# Designing a minibinder against a DUF3368 domain-containing protein

The target is a DUF3368 domain-containing protein from Euryarchaeota.

Target sequence: MIVVSNTSPLIVLSNIGEFEILHRLFNKIIIPEGVAEEFGDSVPEWIEIRGVKNRILVDLLREKLHRGEAETIALAIELDADLVIIDDKAARNTAQSLGLRVTGTVGLILLAKRRGYYDEIKPVIEKLIKKGFRLSKEIIENILREAGEL

Starting binder: MILLIKLLASAGGNNKEDFKAGVKIFLKSKSPEERKEIAKELKKRKDGKFAPLVEIMLKELEKYQ

Predicted structure:
């Protein structure tokens, strides 16, 4: 399974102390060099850093997207990735229009619940909100209902 | 812009000849309307970092005029 991640899921999961779910879910993920630079910290050995070969495609994508997002999408295409992890709406829409399978930080938490890595995700969602991740009350209720916790 | 992204992703190649071949294949599979949209996006980019590749792609599009 080839999984490519953007910067935001790494930062957000790190900030709430849930970074390890990426390892548990996927065993290995790949990030482009631009994402590694934006993240700013060293990564564990189970995260592979790769350069994007199609730099012209990155340049085109960067007209509307940040470097990490552009490199994530370009790298995912090059690798024929099974999953791309992106939080930004414009970047998600672009990736989906290109036929990529896309999830975000909340999607990862829900997947981790389904895989039995969380007994309850409500405390994890509360940490997201406390750290500034904006979720409406309606969205929070839908997330908890999907998890069977409402 | 999505069509141009798909073209650049699909054409690929590490050299000019592979890129040109990929462009030919991609454009052949498109409708006249889609080719027109690609040409429109390319004309916006004739005078920048994309210029060498834009010339190749526009030259291939001229074959459909």
């Amino acid at each position: 399974m080839i999984v490519v991640s953007n910067t935001s899921p790494l930062i957000v999961l790190s900030n709430i102390g849930e970074f390890e779910i990426l390892h548990r879910l996927f065993n290995k993920i790949i990030i482009p060099e631009g994402v590694a630079e934006e993240f700013g910290d060293s990564v564990p050995e189970w995260i592979e850093i790769r350069g994007v070969k199609n730099r012209i495609l990155v340049d085109l994508l960067r007209e509307k997207l940040h470097r990490g997002e552009a490199e994530t999408i370009a790298l995912a295409i090059e690798l024929d990735a099974d999953l791309v992890i992106i939080d930004d709406k414009a970047a998600r829409n672009t990736a989906q229009s290109l036929g990529l399978r896309v999830t975000g930080t909340v999607g990862l938490i829900l997947l981790a619940k389904r895989r039995g890595y969380y007994d309850e995700i409500k405390p994890v969602i509360e940490k997201l909100i406390k750290k500034g991740f904006r979720l409406s009350k309606e969205i929070i209720e839908n997330i908890l209902r999907e998890a069977g916790e409402l | 812009m999505i069509l141009l992204i798909k073209l650049l992703a699909s054409a690929g190649g590490n050299n000019k000849e592979d890129f040109k071949a990929g462009v030919k294949i991609f454009l052949k599979s498109k409708s006249p309307e889609e080719r027109k949209e690609i040409a429109k996006e390319l004309k916006k980019r004739k005078d920048g970092k994309f210029a060498p590749l834009v010339e190749i792609m526009l030259k291939e599009l001229e074959k459909y005029q």

All structures and outcomes here are computed predictions, not experimental measurements.

## Step 1

Should Met1Trp + Ala9Leu + Lys49His go forward into affinity maturation?

Prediction: No; it seems to undermine binding. The binder's terminal Trp1 reaches more target residues than methionine does, adding Leu61, Leu65 and Thr94. Leu9 adds target Leu57, and His49 hydrogen-bonds to target Asp59. However, binder Ile5 and Leu8 lose contacts, including Leu8's backbone hydrogen bond to target Asn54. The added bulk may unseat the first helix.

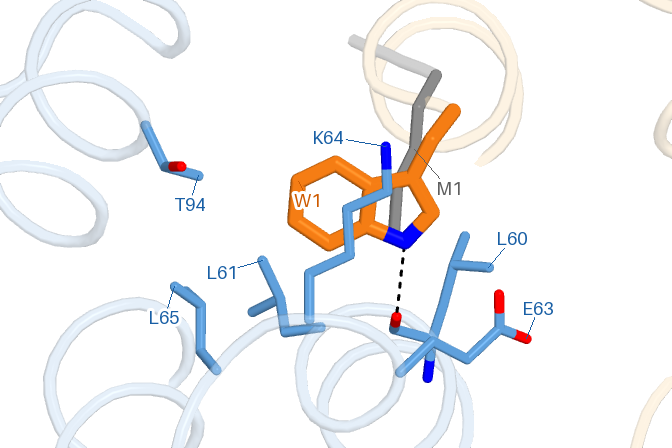
Met1Trp near target Leu60, Leu61, Lys64, Leu65 and Thr94, with the old side chain gray, the new one orange and target residues blue. Here and below, any dashes link polar atoms that lie close in one sampled model; a bond that most other predictions lack is treated as absent in the text.

## Step 2

Does Leu53Tyr weaken binding?

Prediction: No, it strengthens it. Both side chains rest on target Ile56 from the binder's fourth helix, and binder Leu8 now also reaches target Leu57. The broad ring may cover Ile56 better. This variant becomes the incumbent, the best design so far.

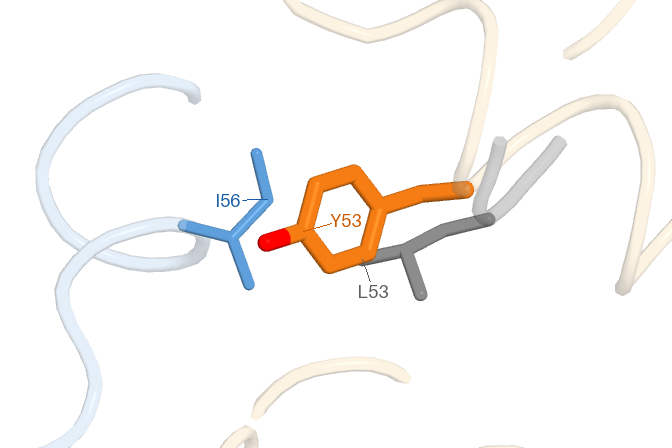
Leu53Tyr beside target Ile56.

## Step 3

We need a binder at least as good as the incumbent. Does Gly13Ser + Phe50Leu clear that bar?

Prediction: Yes, and surpasses it. In the fourth helix, Leu50 keeps only target Leu60, giving up phenylalanine's contacts with Ile56 and Asp59. Meanwhile, loop residue Ser13 grazes target Ile56 and binder Phe19 settles against it. A smaller side chain may let its neighbors fit better, though neither replacement is tested alone. Both are kept.

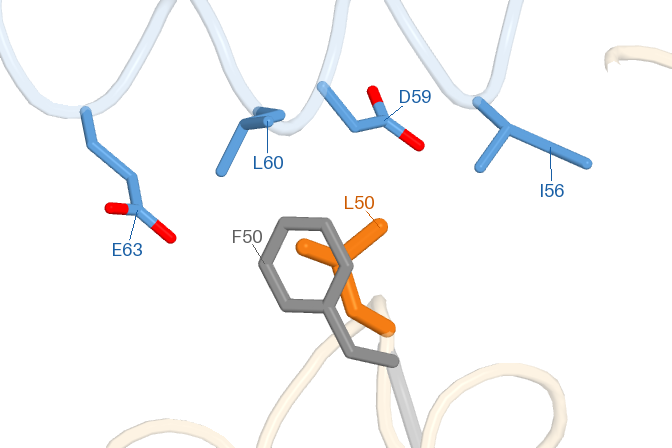
Phe50Leu with target Ile56, Asp59, Leu60 and Glu63.

## Step 4

Leu8His + Arg45Lys + Tyr53Met: good idea or bad idea for binding?

Prediction: Bad idea; binding drops sharply. The variant has no reliably modelled position on the target. In the incumbent, Leu8 lies against target Ile56, Leu57 and Leu60, Arg45 pairs with Glu63, and Tyr53 covers Ile56. Polar histidine plausibly suits that greasy patch poorly, but all three replacements remain suspects.

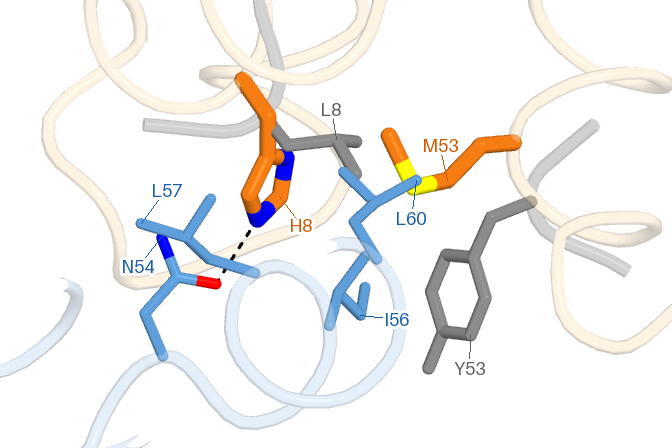
Leu8His and Tyr53Met with target Asn54, Ile56, Leu57 and Leu60.

## Step 5

Which better describes Asn14Asp + Arg45His: a stronger binder than the incumbent, or a weaker one?

Prediction: A much weaker one. In the third helix, His45 still touches target Leu60, but the salt bridge to Glu63 becomes a hydrogen bond. Asp14 loses asparagine's faint contact with target Lys53, and binder Ala9 and Phe19 lose their packing. Shorter, mostly uncharged histidine is probably a poor substitute for arginine, though Asp14 may contribute.

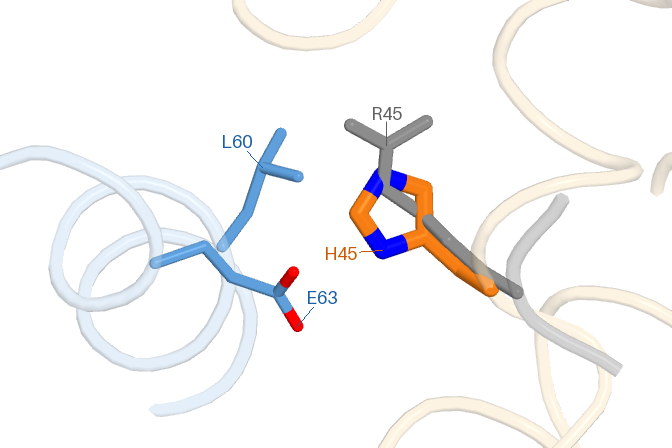
Arg45His with target Leu60 and Glu63.

## Step 6

Does Ser13Thr + Lys49Tyr belong in the affinity-maturation round?

Prediction: No; it seems to reduce binding. Where lysine only brushes target Asp59, loop residue Tyr49 packs and hydrogen-bonds with Asp59, Leu60 and Glu63. Thr13 makes only glancing contacts. Binder Phe19 and Leu50 lose their hold on target Ile56 and Leu60, respectively, which may outweigh the new bonds.

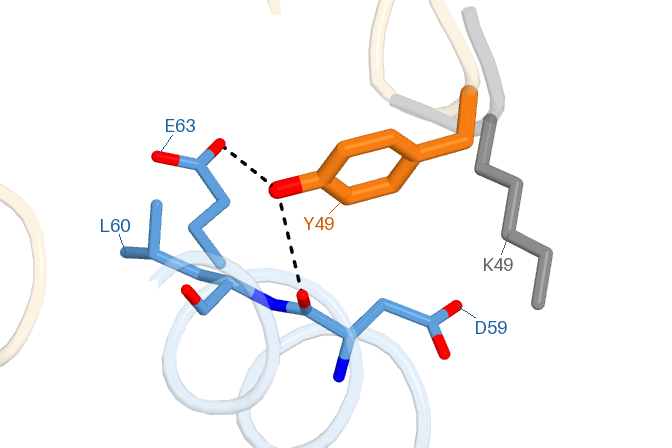
Lys49Tyr with target Asp59, Leu60 and Glu63.

## Step 7

Does Ile2Glu + Lys49Pro weaken binding?

Prediction: Yes, it does. In the first helix, Ile2 rests on target Ser97 and Leu98, whereas Glu2 hardly reaches Ser97. Binder Lys6 also leaves Leu98, and Pro49 loses lysine's light touch on target Asp59. Uncovering Leu98 is a plausible cost.

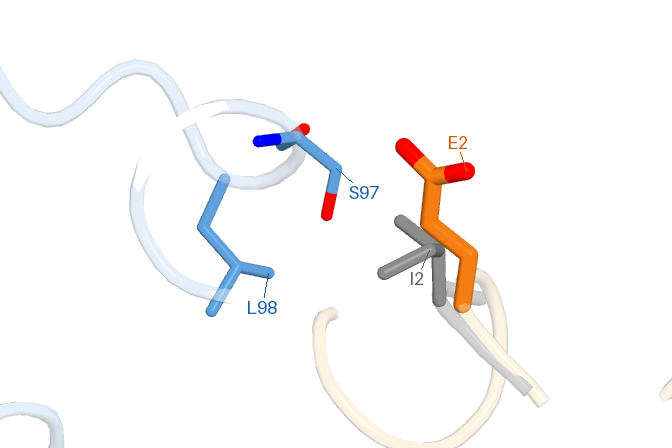
Ile2Glu with target Ser97 and Leu98.

## Step 8

Is Leu8Ile + Leu50Ala at least as good as the incumbent?

Prediction: No, it falls far short. Ile8 retains the backbone hydrogen bond to target Asn54 and the packing on Ile56 and Leu57, but misses Leu60. Ala50 loses Leu60 too. That hydrophobic target residue thus loses two partners at once, a likely reason for the drop.

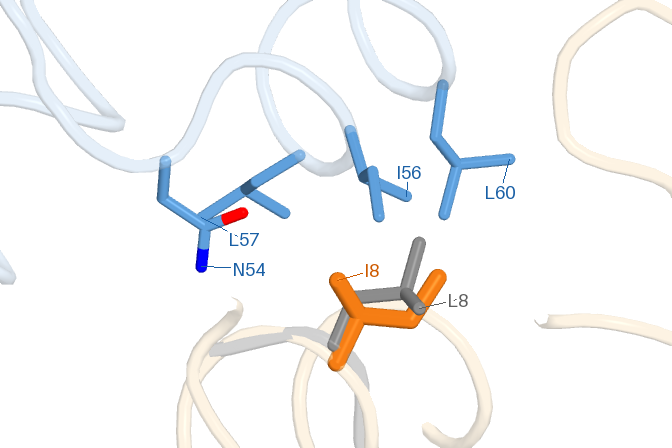
Leu8Ile with target Asn54, Ile56, Leu57 and Leu60.

## Step 9

Is Leu4Arg + Lys49His + Leu50Phe a good idea or a bad one?

Prediction: A bad one; binding falls steeply. No dependable bound arrangement emerges. The incumbent's Leu4 and Leu50 both contact target Leu60, with Lys49 near Asp59. Phe50 is compatible with a bound model in the starting design, so charged Arg4 beside Leu60 is a natural suspect, though an unproven one.

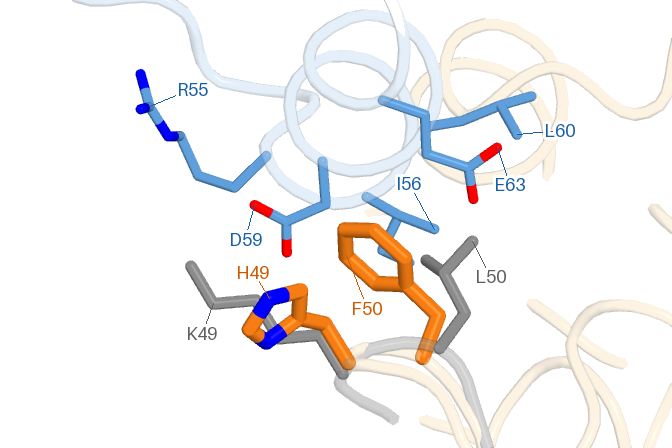
Leu50Phe and Lys49His laid onto the incumbent's pose, with target Arg55, Ile56, Asp59, Leu60 and Glu63.

## Step 10

Is Ile2Glu alone stronger or weaker than the incumbent?

Prediction: Weaker. Glutamate again gives up target Leu98 and only skims Ser97, while binder Met1 loses target Lys64. This replacement is harmful without Pro49, suggesting that position 2 needs a nonpolar side chain to cover Leu98.

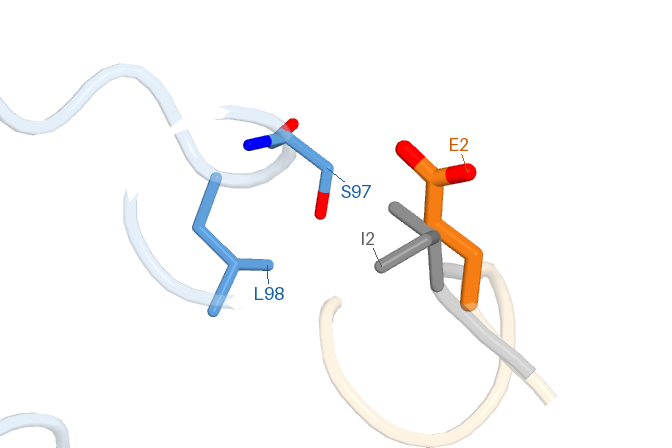
Ile2Glu beside target Ser97 and Leu98.

## Step 11

Should Leu50Ala alone go into affinity maturation?

Prediction: No; it seems to undermine binding severely. Alanine's methyl group leaves target Leu60 and scarcely meets Ile56, which binder Phe19 also releases. This replacement could account for the large drop in step 8, so Leu8Ile cannot be judged from that pair. Position 50 apparently needs more hydrophobic bulk than alanine offers.

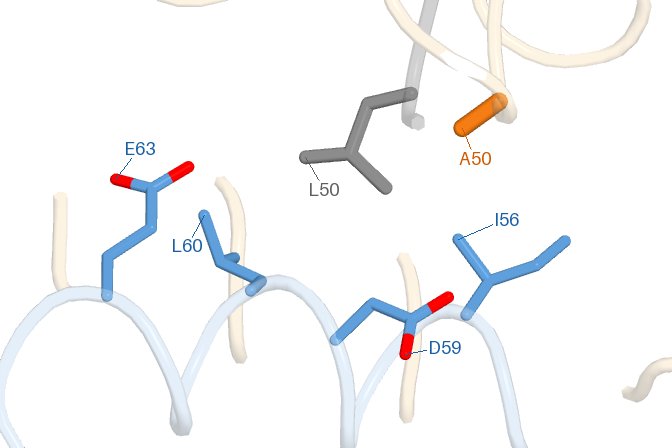
Leu50Ala with target Ile56, Asp59, Leu60 and Glu63.

## Step 12

Does Phe19Tyr + Lys49Arg + Tyr53Met weaken binding?

Prediction: Yes, greatly. Arg49 gains a salt bridge to target Asp59, and Met53 still touches Ile56. But Tyr19, in the second helix, loses phenylalanine's contact with Ile56, and binder Arg45 packs less against target Glu63. Losing both aromatic contacts with Ile56 may cost more than the charge pair returns.

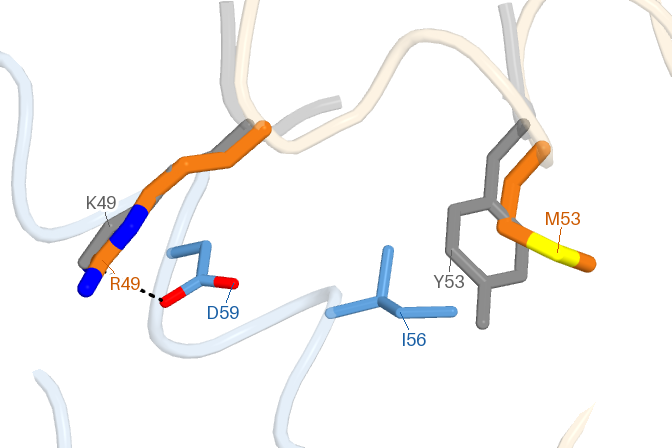
Tyr53Met and Lys49Arg with target Ile56 and Asp59.

## Step 13

Does Leu4Ile + Lys49Arg match or beat the incumbent?

Prediction: No, it falls well short. Like leucine, Ile4 contacts target Leu60, and like lysine, Arg49 only grazes Asp59. Binder Leu50 even gains target Ile56. These contacts do not explain the large loss.

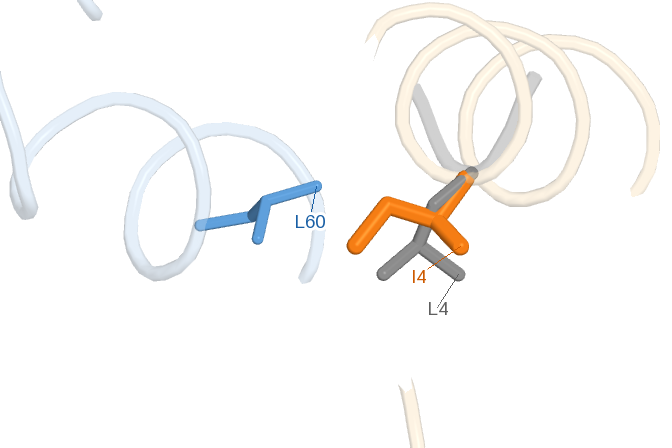
Leu4Ile beside target Leu60.

## Step 14

And Lys49Tyr alone: good idea or bad?

Prediction: Bad idea; binding drops. Tyrosine turns a marginal contact into packing and hydrogen bonds with target Asp59 and Glu63, while binder Met1 loses target Lys64. Extra contacts need not help. Removing a positive charge near two acidic residues may matter, but charge-preserving arginine also appears only in weaker combinations.

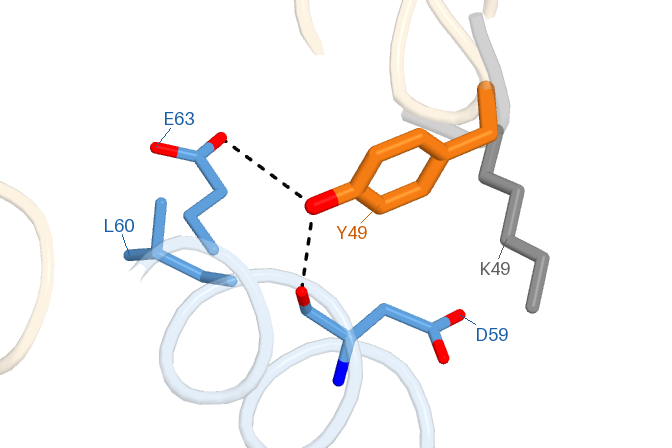
Lys49Tyr beside target Asp59, Leu60 and Glu63.

## Step 15

Which describes Ile5Leu + Asn14Glu + Ile25Glu: stronger than the incumbent, or weaker?

Prediction: Stronger. In the first helix, Leu5 keeps target Leu60 and Leu61 but gives up Leu57 and Leu98. Glu14 brushes target Arg55 instead of Lys53, position 25 stays off the interface, and binder Lys49 gains packing on target Asp59. Leucine's helix preference or attraction between Glu14 and Arg55 might help, but the contacts single out no cause. All three replacements are kept.

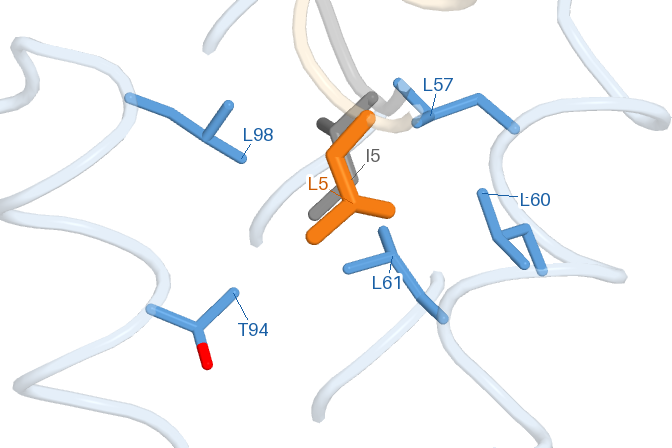
Ile5Leu with target Leu57, Leu60, Leu61, Thr94 and Leu98.

## Step 16

Should Leu42Ala go into the affinity-maturation round?

Prediction: Optional; binding seems unaffected. Neither side chain at this third-helix position makes a lasting contact with the target, which probably explains the indifference. The incumbent stays, with Leu42.

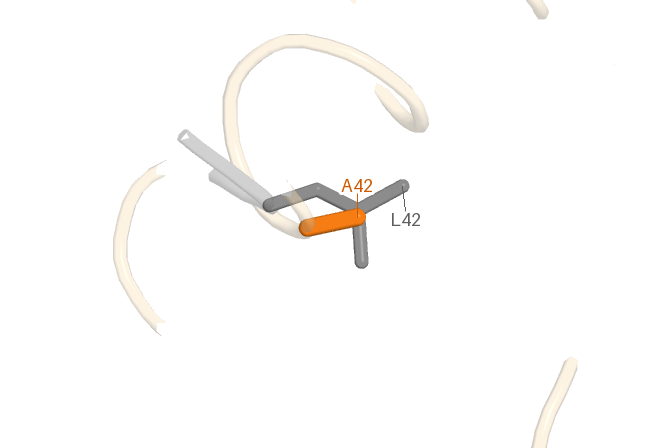
Leu42Ala, with no target residue close enough to be drawn.

## What the target wants

The best design comes from step 15 and carries Ile5Leu + Gly13Ser + Asn14Glu + Ile25Glu + Phe50Leu + Leu53Tyr. It is predicted to bind far better than the starting design, with a confidently modelled interface.

Final binder: MILLLKLLASAGSENKEDFKAGVKEFLKSKSPEERKEIAKELKKRKDGKLAPYVEIMLKELEKYQ

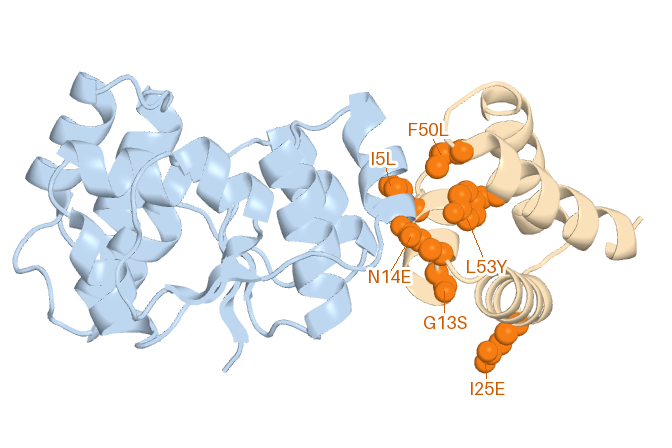
The final complex, with the target pale blue, the binder pale orange and side chains that differ from the start as orange spheres.

The predictions favor nonpolar coverage of the target's helical face. Binder leucines 4, 5, 8 and 50 surround target Leu60, with Leu8 also covering Ile56 and Leu57 and hydrogen-bonding through its backbone to Asn54. Aromatic Phe19 and Tyr53 meet target Ile56, Ile2 covers target Leu98, and small Ala9 meets target Ile77. At the acidic edge, the favored design pairs binder Arg45 with target Glu63 and binder Lys49 with target Asp59.

The clearest things to avoid, each predicted to weaken binding on its own, are glutamate at binder position 2, alanine at 50 and tyrosine at 49. Polar side chains at 4 or 8 and the loss of Arg45 also look risky, though they are tested only in combinations. Overall, the predictions favor preserving the hydrophobic fit over adding contacts around its rim.